# Antibody substitutions at the surface of a Shouchella DUF3006 protein

Target, a DUF3006 domain-containing protein from Shouchella: MMRFKAVVDRIEEDIATITIKDSDTEYEIRKSELPEGSQEGHWLLVEISDGIVKGIEKDLQETEAAKMRIQEKRAKLNTGNKSKFKK

Starting antibody Fv: VH: EVQLVESGGGLVQPGGSLRLSCATSGYTFSGRYIHWMRQAPGKGLEWVAGIHPNLGVTSHNQRFMDRFTISVDKSTSTAYMQMNSLRAEDTAVYYCARGRRIVSLGLPEPLAVWGQGTLVTVSS VL: DIQMTQSPSSLSASVGDRVTITCRASQDISNNLNWYQQKPGKAPKLLIYYADSLESGVPSRFSGSGSGTDYTLTISSLQPEDFATYYCQQNENTPYTFGQGTKVEIK

This is the structural model for those sequences.
């Protein structure tokens, strides 16, 4: 059984797309099967075994770390530096 | 829209080798399992193996593991099955297939999209 | 390995008939049972997944039922385009396995 970091890339109506970190792997899954309160940009820990998504839980530490990185990049834009946010 | 196309089948002698291709289009190849099945003439279906291109996870029917190996080329969105030491009983139509688009938590993927198959004939 | 046994091996029926095909697994497969239709010279087509869920685009005359080891595919009113071979398949455990098939012929 393996755990992977993933991010909620987008939510369109009933279907969420989550992307596994560093792999370009995407899963489409019903929004109701994500942890309560999951939003675009939130990070998840995804448990995969034998090609089956066994479990999904919030990765609150990575979610907060990602928010901090975005805030740092925006502060550099305010000082005249340019930066790109990966989407 | 979503398409899987097998190729590489043909006539081969016992002991020979073939490499089958499963070219895919219309979806993100790297994010989905690809499965290989076969069907001998007049017989039922048999699962051979599966691979997830990005996660590198493979599963194999132990019957074929020593002679058949599966791989992917993500840059061309193509899966491969290398078949070695072929025998007459390996004569079959070989299919690749992909699961349903939307996955369900805790459940395996039913095989929703199939190619049309490629025939391998191993002469005795 | 999980053995899948279908009944009957073949049947003949008239347009409009109710057709029932059964599939028995050698152990509990927790509703991880799929049904496929295959016409001569064509790849299998998914009809039913997770025992009773109808795949998109499949006519509502097809339905699935069952649990544990015993599963059933029902065609409520057979149509001329339904003559084919039907396969059940378990994907609970590897190796995934198929039943031997049921050939449905129209009288």
């Amino acid at each position: 059984m393996m755990r992977f970091k993933a991010v909620v890339d987008r939510i369109e109506e009933d279907i969420a797309t989550i992307t596994i970190k560093d792999s370009d792997t995407e899963y489409e899954i019903r929004k109701s099967e994500l942890p309560e309160g999951s939003q675009e940009g939130h990070w998840l820990l995804v448990e995969i075994s034998d090609g089956i998504v066994k479990g999904i839980e919030k990765d609150l530490q990575e979610t907060e770390a990602a928010k901090m990185r975005i805030q740092e990049k925006r502060a550099k834009l305010n000082t005249g530096n340019k930066s790109k946010f990966k989407k | 829209e979503v398409q899987l196309v097998e190729s590489g089948g043909g006539l081969v002698q016992p002991g020979g080798s073939l490499r089958l291709s499963c070219a895919t289009s219309g979806y993100t190849f790297s994010g989905r399992y690809i499965h290989w099945m076969r069907q001998a003439p007049g017989k039922g279906l048999e699962w051979v193996a599966g691979i997830h291109p990005n996660l590198g996870v493979t599963s194999h029917n132990q019957r074929f593991m020593d002679r058949f190996t599966i791989s992917v080329d993500k840059s061309t969105s193509t899966a491969y099955m290398q078949m070695n030491s072929l025998r007459a009983e390996d004569t079959a139509v070989y299919y690749c297939a992909r699961g349903r688009r939307i996955v369900s938590l805790g459940l395996p993927e039913p095989l929703a999209v199939w190619g049309q198959g490629t025939l391998v004939t191993v002469s005795s | 390995d999980i053995q899948m046994t279908q009944s009957p091996s073949s049947l003949s029926a008239s347009v409009g008939d109710r057709v029932t095909i059964t599939c028995r697994a050698s152990q509990d497969i927790s509703n991880n049972l799929n049904w496929y239709q295959q016409k001569p010279g064509k790849a299998p087509k998914l009809l039913i997944y997770y025992a009773d869920s109808l795949e998109s685009g499949v006519p509502s005359r097809f339905s699935g039922s069952g649990s544990g080891t015993d599963y059933t595919l029902t065609i409520s009113s057979l149509q001329p385009e339904d003559f084919a071979t039907y396969y059940c398949q378990q994907n609970e455990n590897t190796p995934y396995t198929f039943g031997q098939g049921t050939k449905v012929e129209i009288k």

The site consists mainly of target strands, with adjoining loops and the helical residue Glu33. The starting antibody meets it through heavy-chain loops, chiefly CDR-H3. Antibody residues carry H: (heavy) or L: (light), target residues have no prefix, and numbering is sequential along each chain.

Nothing here comes from an assay: all structures and effects on binding are model predictions. Each variant is compared with the parent, the best design up to that point.

## CDR-H3 and the neighbouring CDR-H2

The H:p.Ile102Phe and H:p.Leu107Met variant is thought to leave the antibody far less able to bind the target. In the parent, CDR-H3 sets H:Ile102 against Ile15 and Ile29, while H:Leu107 grazes Ile52. The variant has no reliable pose. An aromatic ring may fit poorly where the branched isoleucine sits, but the two substitutions are not separated.

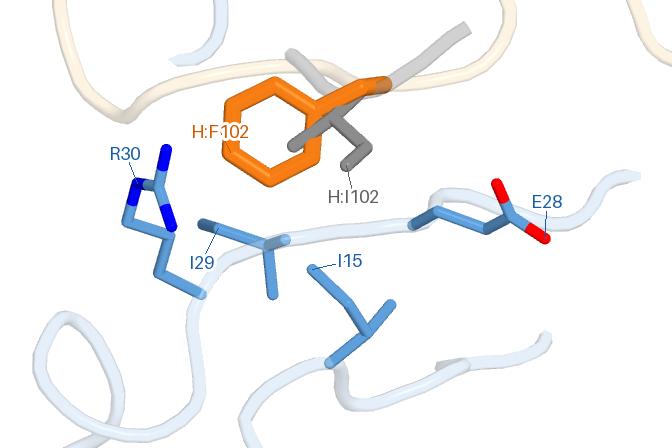
H:p.Ile102Phe beside Ile15, Glu28, Ile29 and Arg30, with the old side chain gray, the new one orange and target residues blue. Each close-up shows one of several predicted models, with close polar atoms joined by dashes; the description keeps to bonds found in a majority of the models.

Within CDR-H3, H:p.Ser104Lys leaves predicted affinity about the same. Both serine and lysine only brush Glu33, so the added positive charge finds no firm partner in this model. The parent stays.

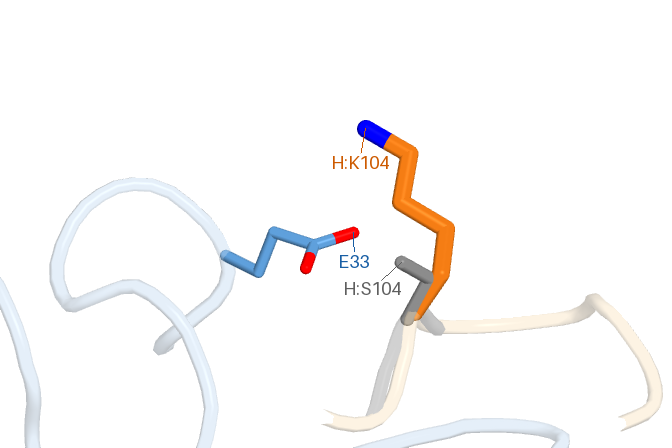
H:p.Ser104Lys beside Glu33.

Should H:p.Asn54Arg and H:p.Arg101Leu be made, recognition is expected to deteriorate sharply. In the parent, H:Asn54 of CDR-H2 hydrogen-bonds to Thr25, and H:Arg101 lies against Glu28 in a salt bridge. No dependable pose emerges for the variant. Leucine cannot pair with a carboxylate, a plausible cause, although the larger residue at H:54 may also contribute.

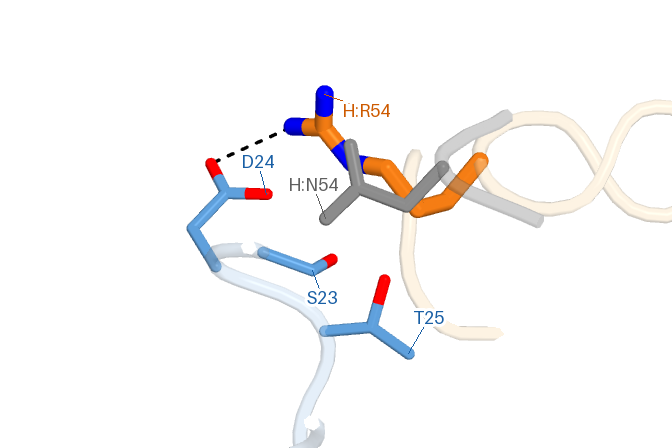
H:p.Asn54Arg beside Ser23, Asp24 and Thr25.

The H:p.Gly106Trp and H:p.Pro108Trp variant is predicted to be much less able to bind. H:Gly106 originally makes a backbone-to-backbone hydrogen bond with Val53, and H:Pro108 rests on Ile52. The variant cannot be placed with confidence, perhaps because two bulky rings disrupt a loop that runs close to the target strand.

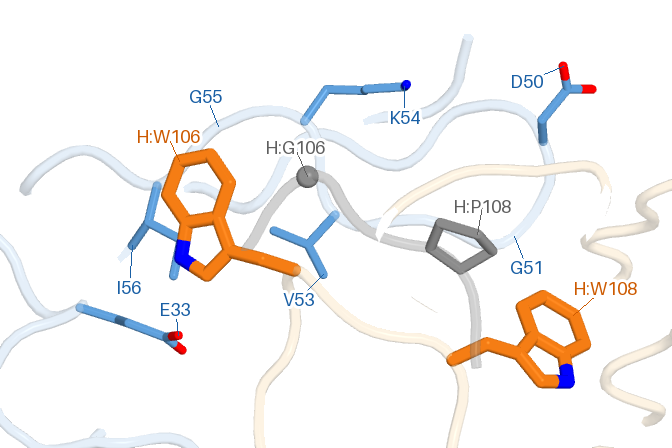
H:p.Gly106Trp and H:p.Pro108Trp with nearby target residues, including Gly51, Val53, Lys54 and Ile56.

Combining H:p.Asn54Gly with H:p.Ser104Lys increases predicted affinity. Glycine gives up the hydrogen bond to Thr25 and makes no stable contact, the lysine skims Glu33 and Val53, and H:Tyr33 gains packing against Asp50. Since the lysine alone was neutral, glycine may be letting the loops settle differently, but it is not tested by itself. This variant becomes the parent.

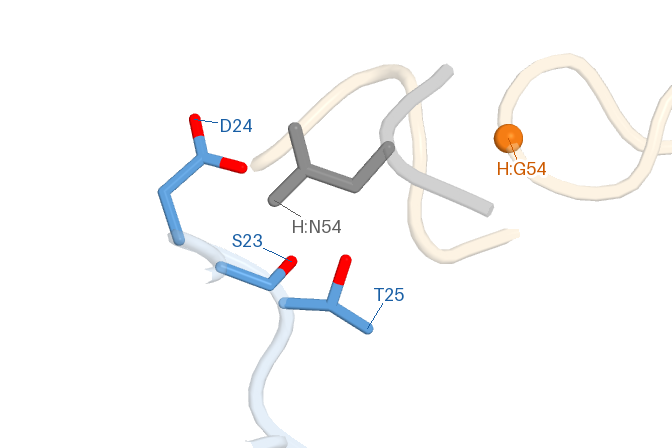
H:p.Asn54Gly beside Ser23, Asp24 and Thr25.

## The strands around Ile15 and Glu28

Should H:p.Gly31Tyr and H:p.Ile102Pro be introduced, predicted recognition deteriorates greatly. In the parent, H:Gly31 of CDR-H1 hardly reaches Thr25, while H:Ile102 contacts Ile15, Glu28 and Ile29. The variant yields no trustworthy pose. Proline shortens the hydrophobic reach and constrains the backbone, but this pair alone cannot assign the loss.

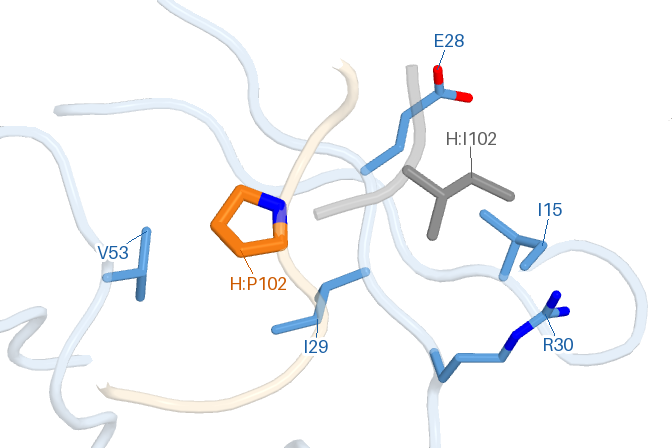
H:p.Ile102Pro laid onto the parent's pose, beside Ile15, Glu28, Ile29 and Val53.

The H:p.His52Ala and H:p.Ile102Phe variant is thought to bind far less well. Alanine loses the faint contact that the CDR-H2 histidine makes with Tyr27. Phenylalanine keeps Ile15 and Glu28 but no longer packs against Ile29. Both variants carrying this ring fare badly, which suggests a shape mismatch, though each includes a second substitution.

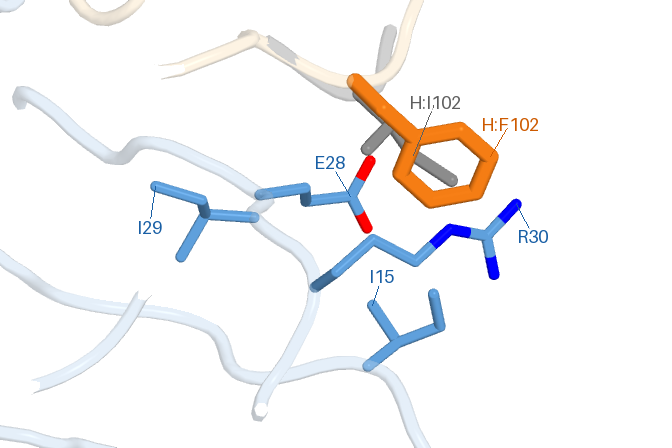
H:p.Ile102Phe beside Ile15, Glu28, Ile29 and Arg30.

Within CDR-H3, H:p.Val103Thr greatly decreases computed affinity. The valine sits against Tyr27 and Ile29 and pairs its backbone with that of Glu28; with threonine, the pose becomes uncertain. The two side chains are nearly the same size, so the likely cost is a polar hydroxyl placed on a hydrophobic surface.

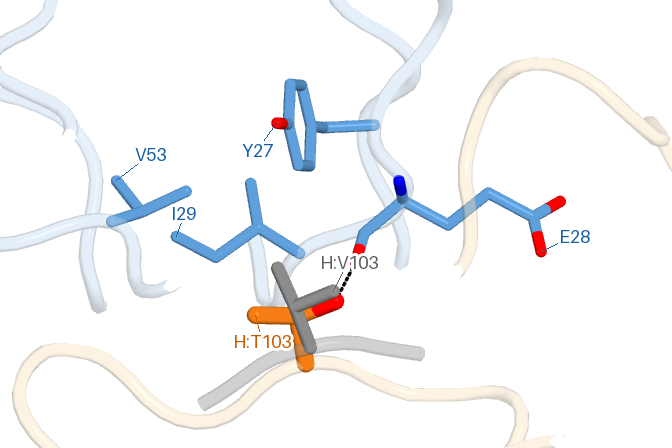
H:p.Val103Thr beside Tyr27, Glu28, Ile29 and Val53.

Should H:p.Ile102Pro be made alone, recognition is expected to fall steeply. The isoleucine's packing on Ile15, Glu28 and Ile29 gives way to a complex with no reliable pose. Proline removes a backbone NH and may distort the loop just before H:Val103 pairs with the target. It is enough to account for the earlier loss alongside H:p.Gly31Tyr.

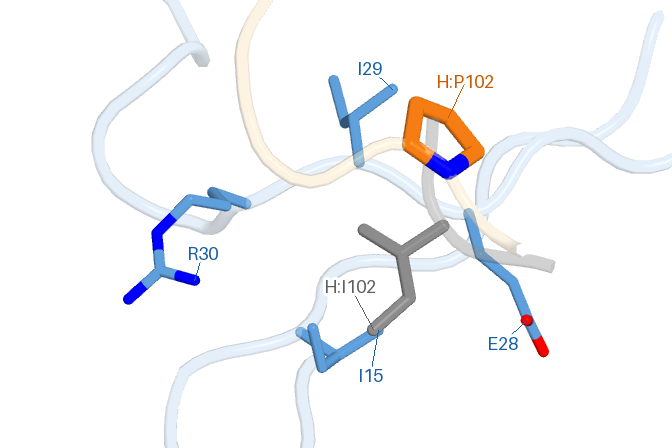
H:p.Ile102Pro beside Ile15, Glu28, Ile29 and Arg30.

## Glu26, Glu33 and the Val53 strand

The H:p.Arg32Asn variant is predicted to leave the antibody better able to bind. The CDR-H1 arginine only grazes Glu26, and asparagine makes no lasting contact. Elsewhere, H:Arg100 comes near Arg30, a pairing of like charges. These contacts do not explain the gain. The substitution is carried forward in the new parent.

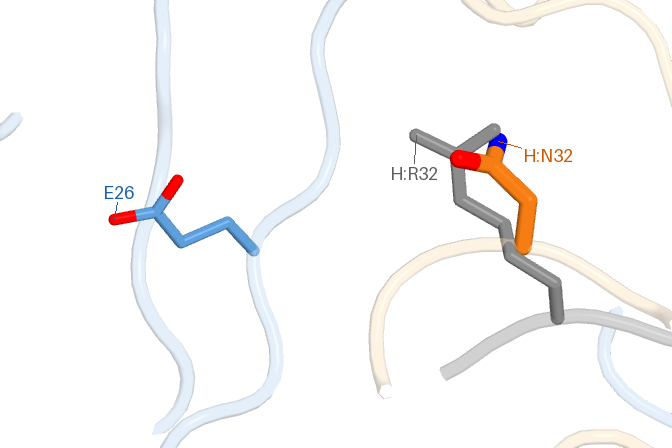
H:p.Arg32Asn beside Glu26.

Together, H:p.Lys104Ser and L:p.Glu92Tyr decrease predicted affinity. In this parent H:Lys104 forms a salt bridge with Glu33, whereas serine merely brushes Glu33 and Val53. Neither residue at L:92, in CDR-L3, contacts the target steadily. The lost charge pair is the likelier cause, and its absence when lysine was first tried would fit that neutral result. An indirect light-chain effect remains possible.

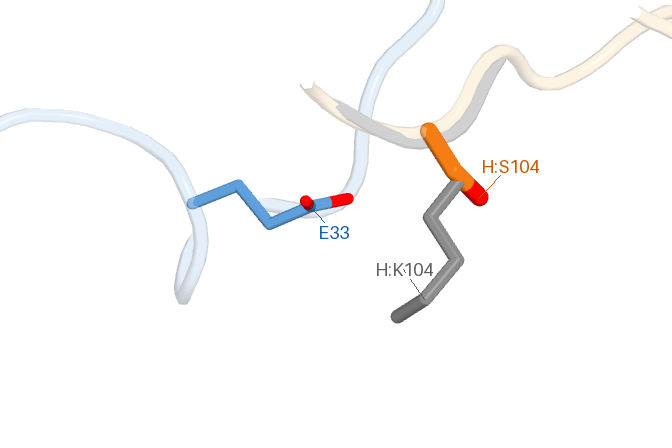
H:p.Lys104Ser beside Glu33.

Should H:p.Lys104Thr and H:p.Glu109Asp be made, recognition is predicted to worsen sharply. Threonine also trades the salt bridge for slight contact with Glu33 and Val53. Neither acid at H:109 engages the target, yet H:Tyr33 loses its hydrogen bond and packing with Asp50, and H:Val57 also leaves Asp50. This suggests a wider shift, which cannot be assigned to either substitution.

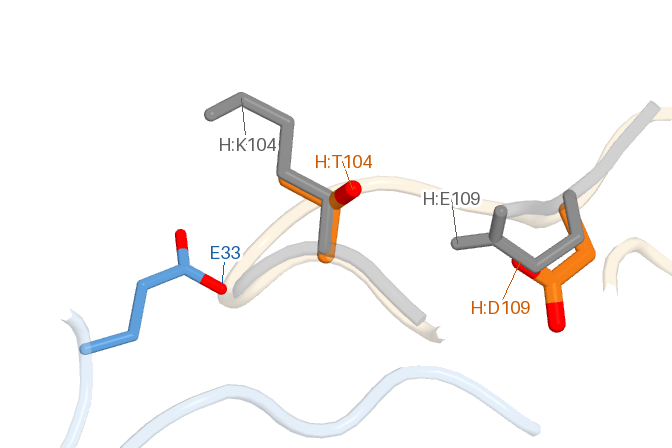
H:p.Lys104Thr and H:p.Glu109Asp, with Glu33 drawn on the target.

The H:p.Gly106Thr variant is thought to be far less able to bind. Glycine supplies the backbone hydrogen bond to Val53, and threonine leaves no credible pose. Together with the earlier tryptophan variant, this suggests that the position lacks room for a side chain or needs a backbone conformation that favors glycine.

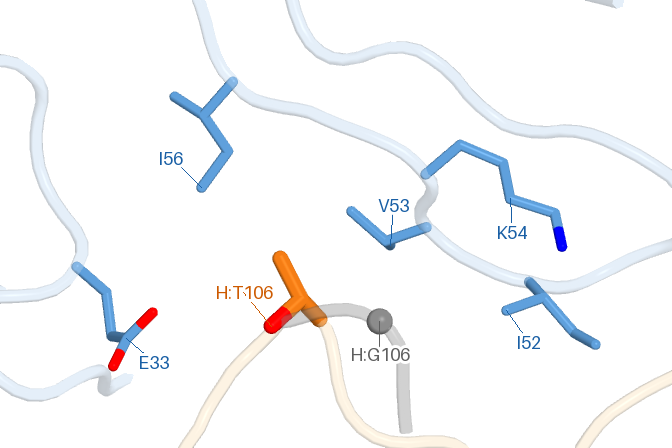
H:p.Gly106Thr beside Glu33, Ile52, Val53, Lys54 and Ile56.

## CDR-H1 and the Asp24–Glu26 segment

Within CDR-H1, H:p.Ser30Ala lowers modelled affinity. Serine hydrogen-bonds to the backbone of Asp24, while alanine can only pack against that residue. H:Val57 also loses its contact with Asp50. The hydroxyl probably helps anchor this edge of the interface, and the parent keeps it.

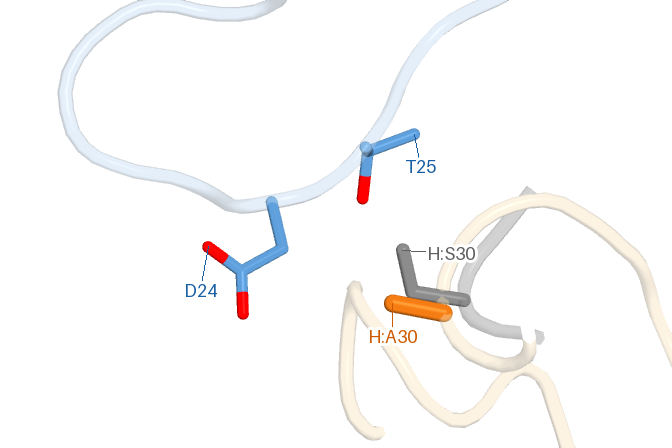
H:p.Ser30Ala beside Asp24 and Thr25.

Should H:p.Gly31Tyr and H:p.Leu107Lys be made, recognition is expected to improve. Glycine scarcely reaches Glu26, whereas tyrosine packs against both Thr25 and Glu26. Lysine, like leucine, only skims Ile52. The gain comes despite the loss of a hydrogen bond from H:His52 to Tyr27 and of packing by H:Leu55 on Ile48 and H:Ile102 on Ile29. The added aromatic surface is a plausible reason, though it is not isolated. Both substitutions enter the parent.

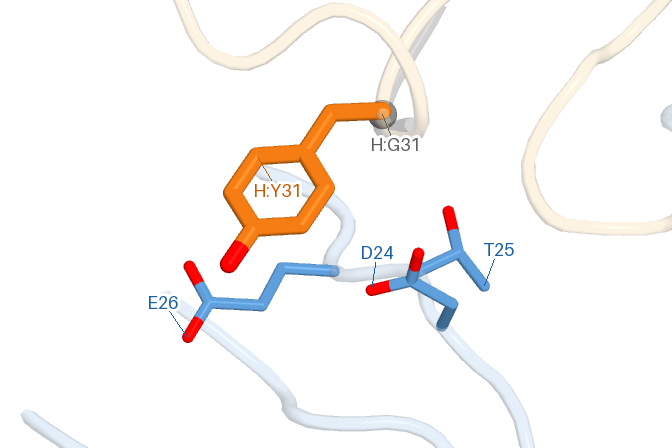
H:p.Gly31Tyr beside Asp24, Thr25 and Glu26.

The H:p.Tyr31Glu variant is predicted to leave the antibody less able to bind. Packing against Thr25 and Glu26 is replaced by a negative charge close to Glu26. H:His52 regains its hydrogen bond to Tyr27, but the framework residue H:Lys74 loses a salt bridge with Asp24. Lost packing and repulsion from this acidic segment probably both contribute, and tyrosine stays.

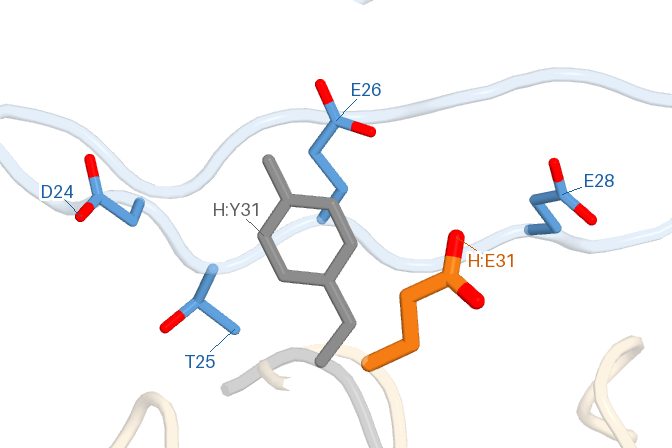
H:p.Tyr31Glu beside Asp24, Thr25, Glu26 and Glu28.

## What the target favors

The best design carries H:p.Gly31Tyr, H:p.Arg32Asn, H:p.Asn54Gly, H:p.Ser104Lys and H:p.Leu107Lys. It is predicted to bind far better than the starting antibody, and its interface is modelled with confidence.

Final sequence: VH: EVQLVESGGGLVQPGGSLRLSCATSGYTFSYNYIHWMRQAPGKGLEWVAGIHPGLGVTSHNQRFMDRFTISVDKSTSTAYMQMNSLRAEDTAVYYCARGRRIVKLGKPEPLAVWGQGTLVTVSS VL: DIQMTQSPSSLSASVGDRVTITCRASQDISNNLNWYQQKPGKAPKLLIYYADSLESGVPSRFSGSGSGTDYTLTISSLQPEDFATYYCQQNENTPYTFGQGTKVEIK

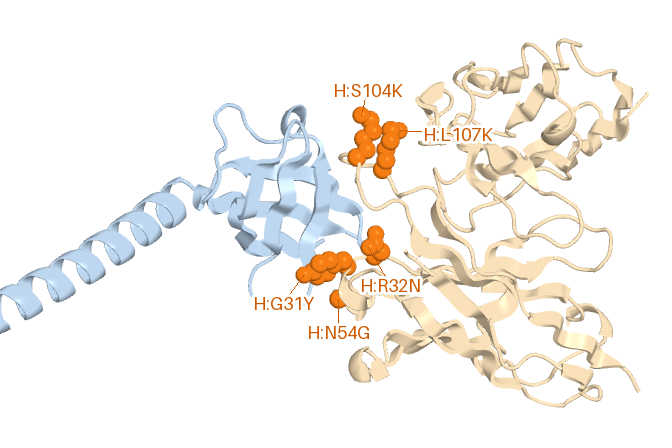
The final complex, with the target pale blue, the antibody pale orange and side chains that differ from the start as orange spheres.

The predictions favor keeping the CDR-H3 core, which makes backbone hydrogen bonds to Glu26, Glu28, Glu33 and Val53. They favor branched, nonpolar side chains at H:Ile102, against Ile15, and at H:Val103, against Tyr27 and Ile29, along with glycine at H:106. H:Arg101 pairs with Glu28, H:Leu105 covers Val53 through Ile56, and H:Pro108 rests on Ile52, although none of these three is tested alone.

Around that core, the acidic Asp24–Glu26 segment appears to suit a hydrogen-bond donor at H:30, an uncharged aromatic ring at H:31 and the positive H:Lys74. H:Tyr33 engages Asp50 and Gly51, and H:Leu55 packs against Phe4 and Thr25. Asparagine at H:32 and glycine at H:54 accompany predicted gains without steady contacts of their own. Lysine is tentatively preferred at H:104, though its salt bridge with Glu33 is absent from the final model.

The models argue against proline at H:102, a hydroxyl at H:103, added bulk at H:106, removal of the H:30 hydroxyl and a negative charge facing Glu26. Phenylalanine at H:102 and loss of the H:101 charge also look unfavorable, on evidence from paired substitutions only.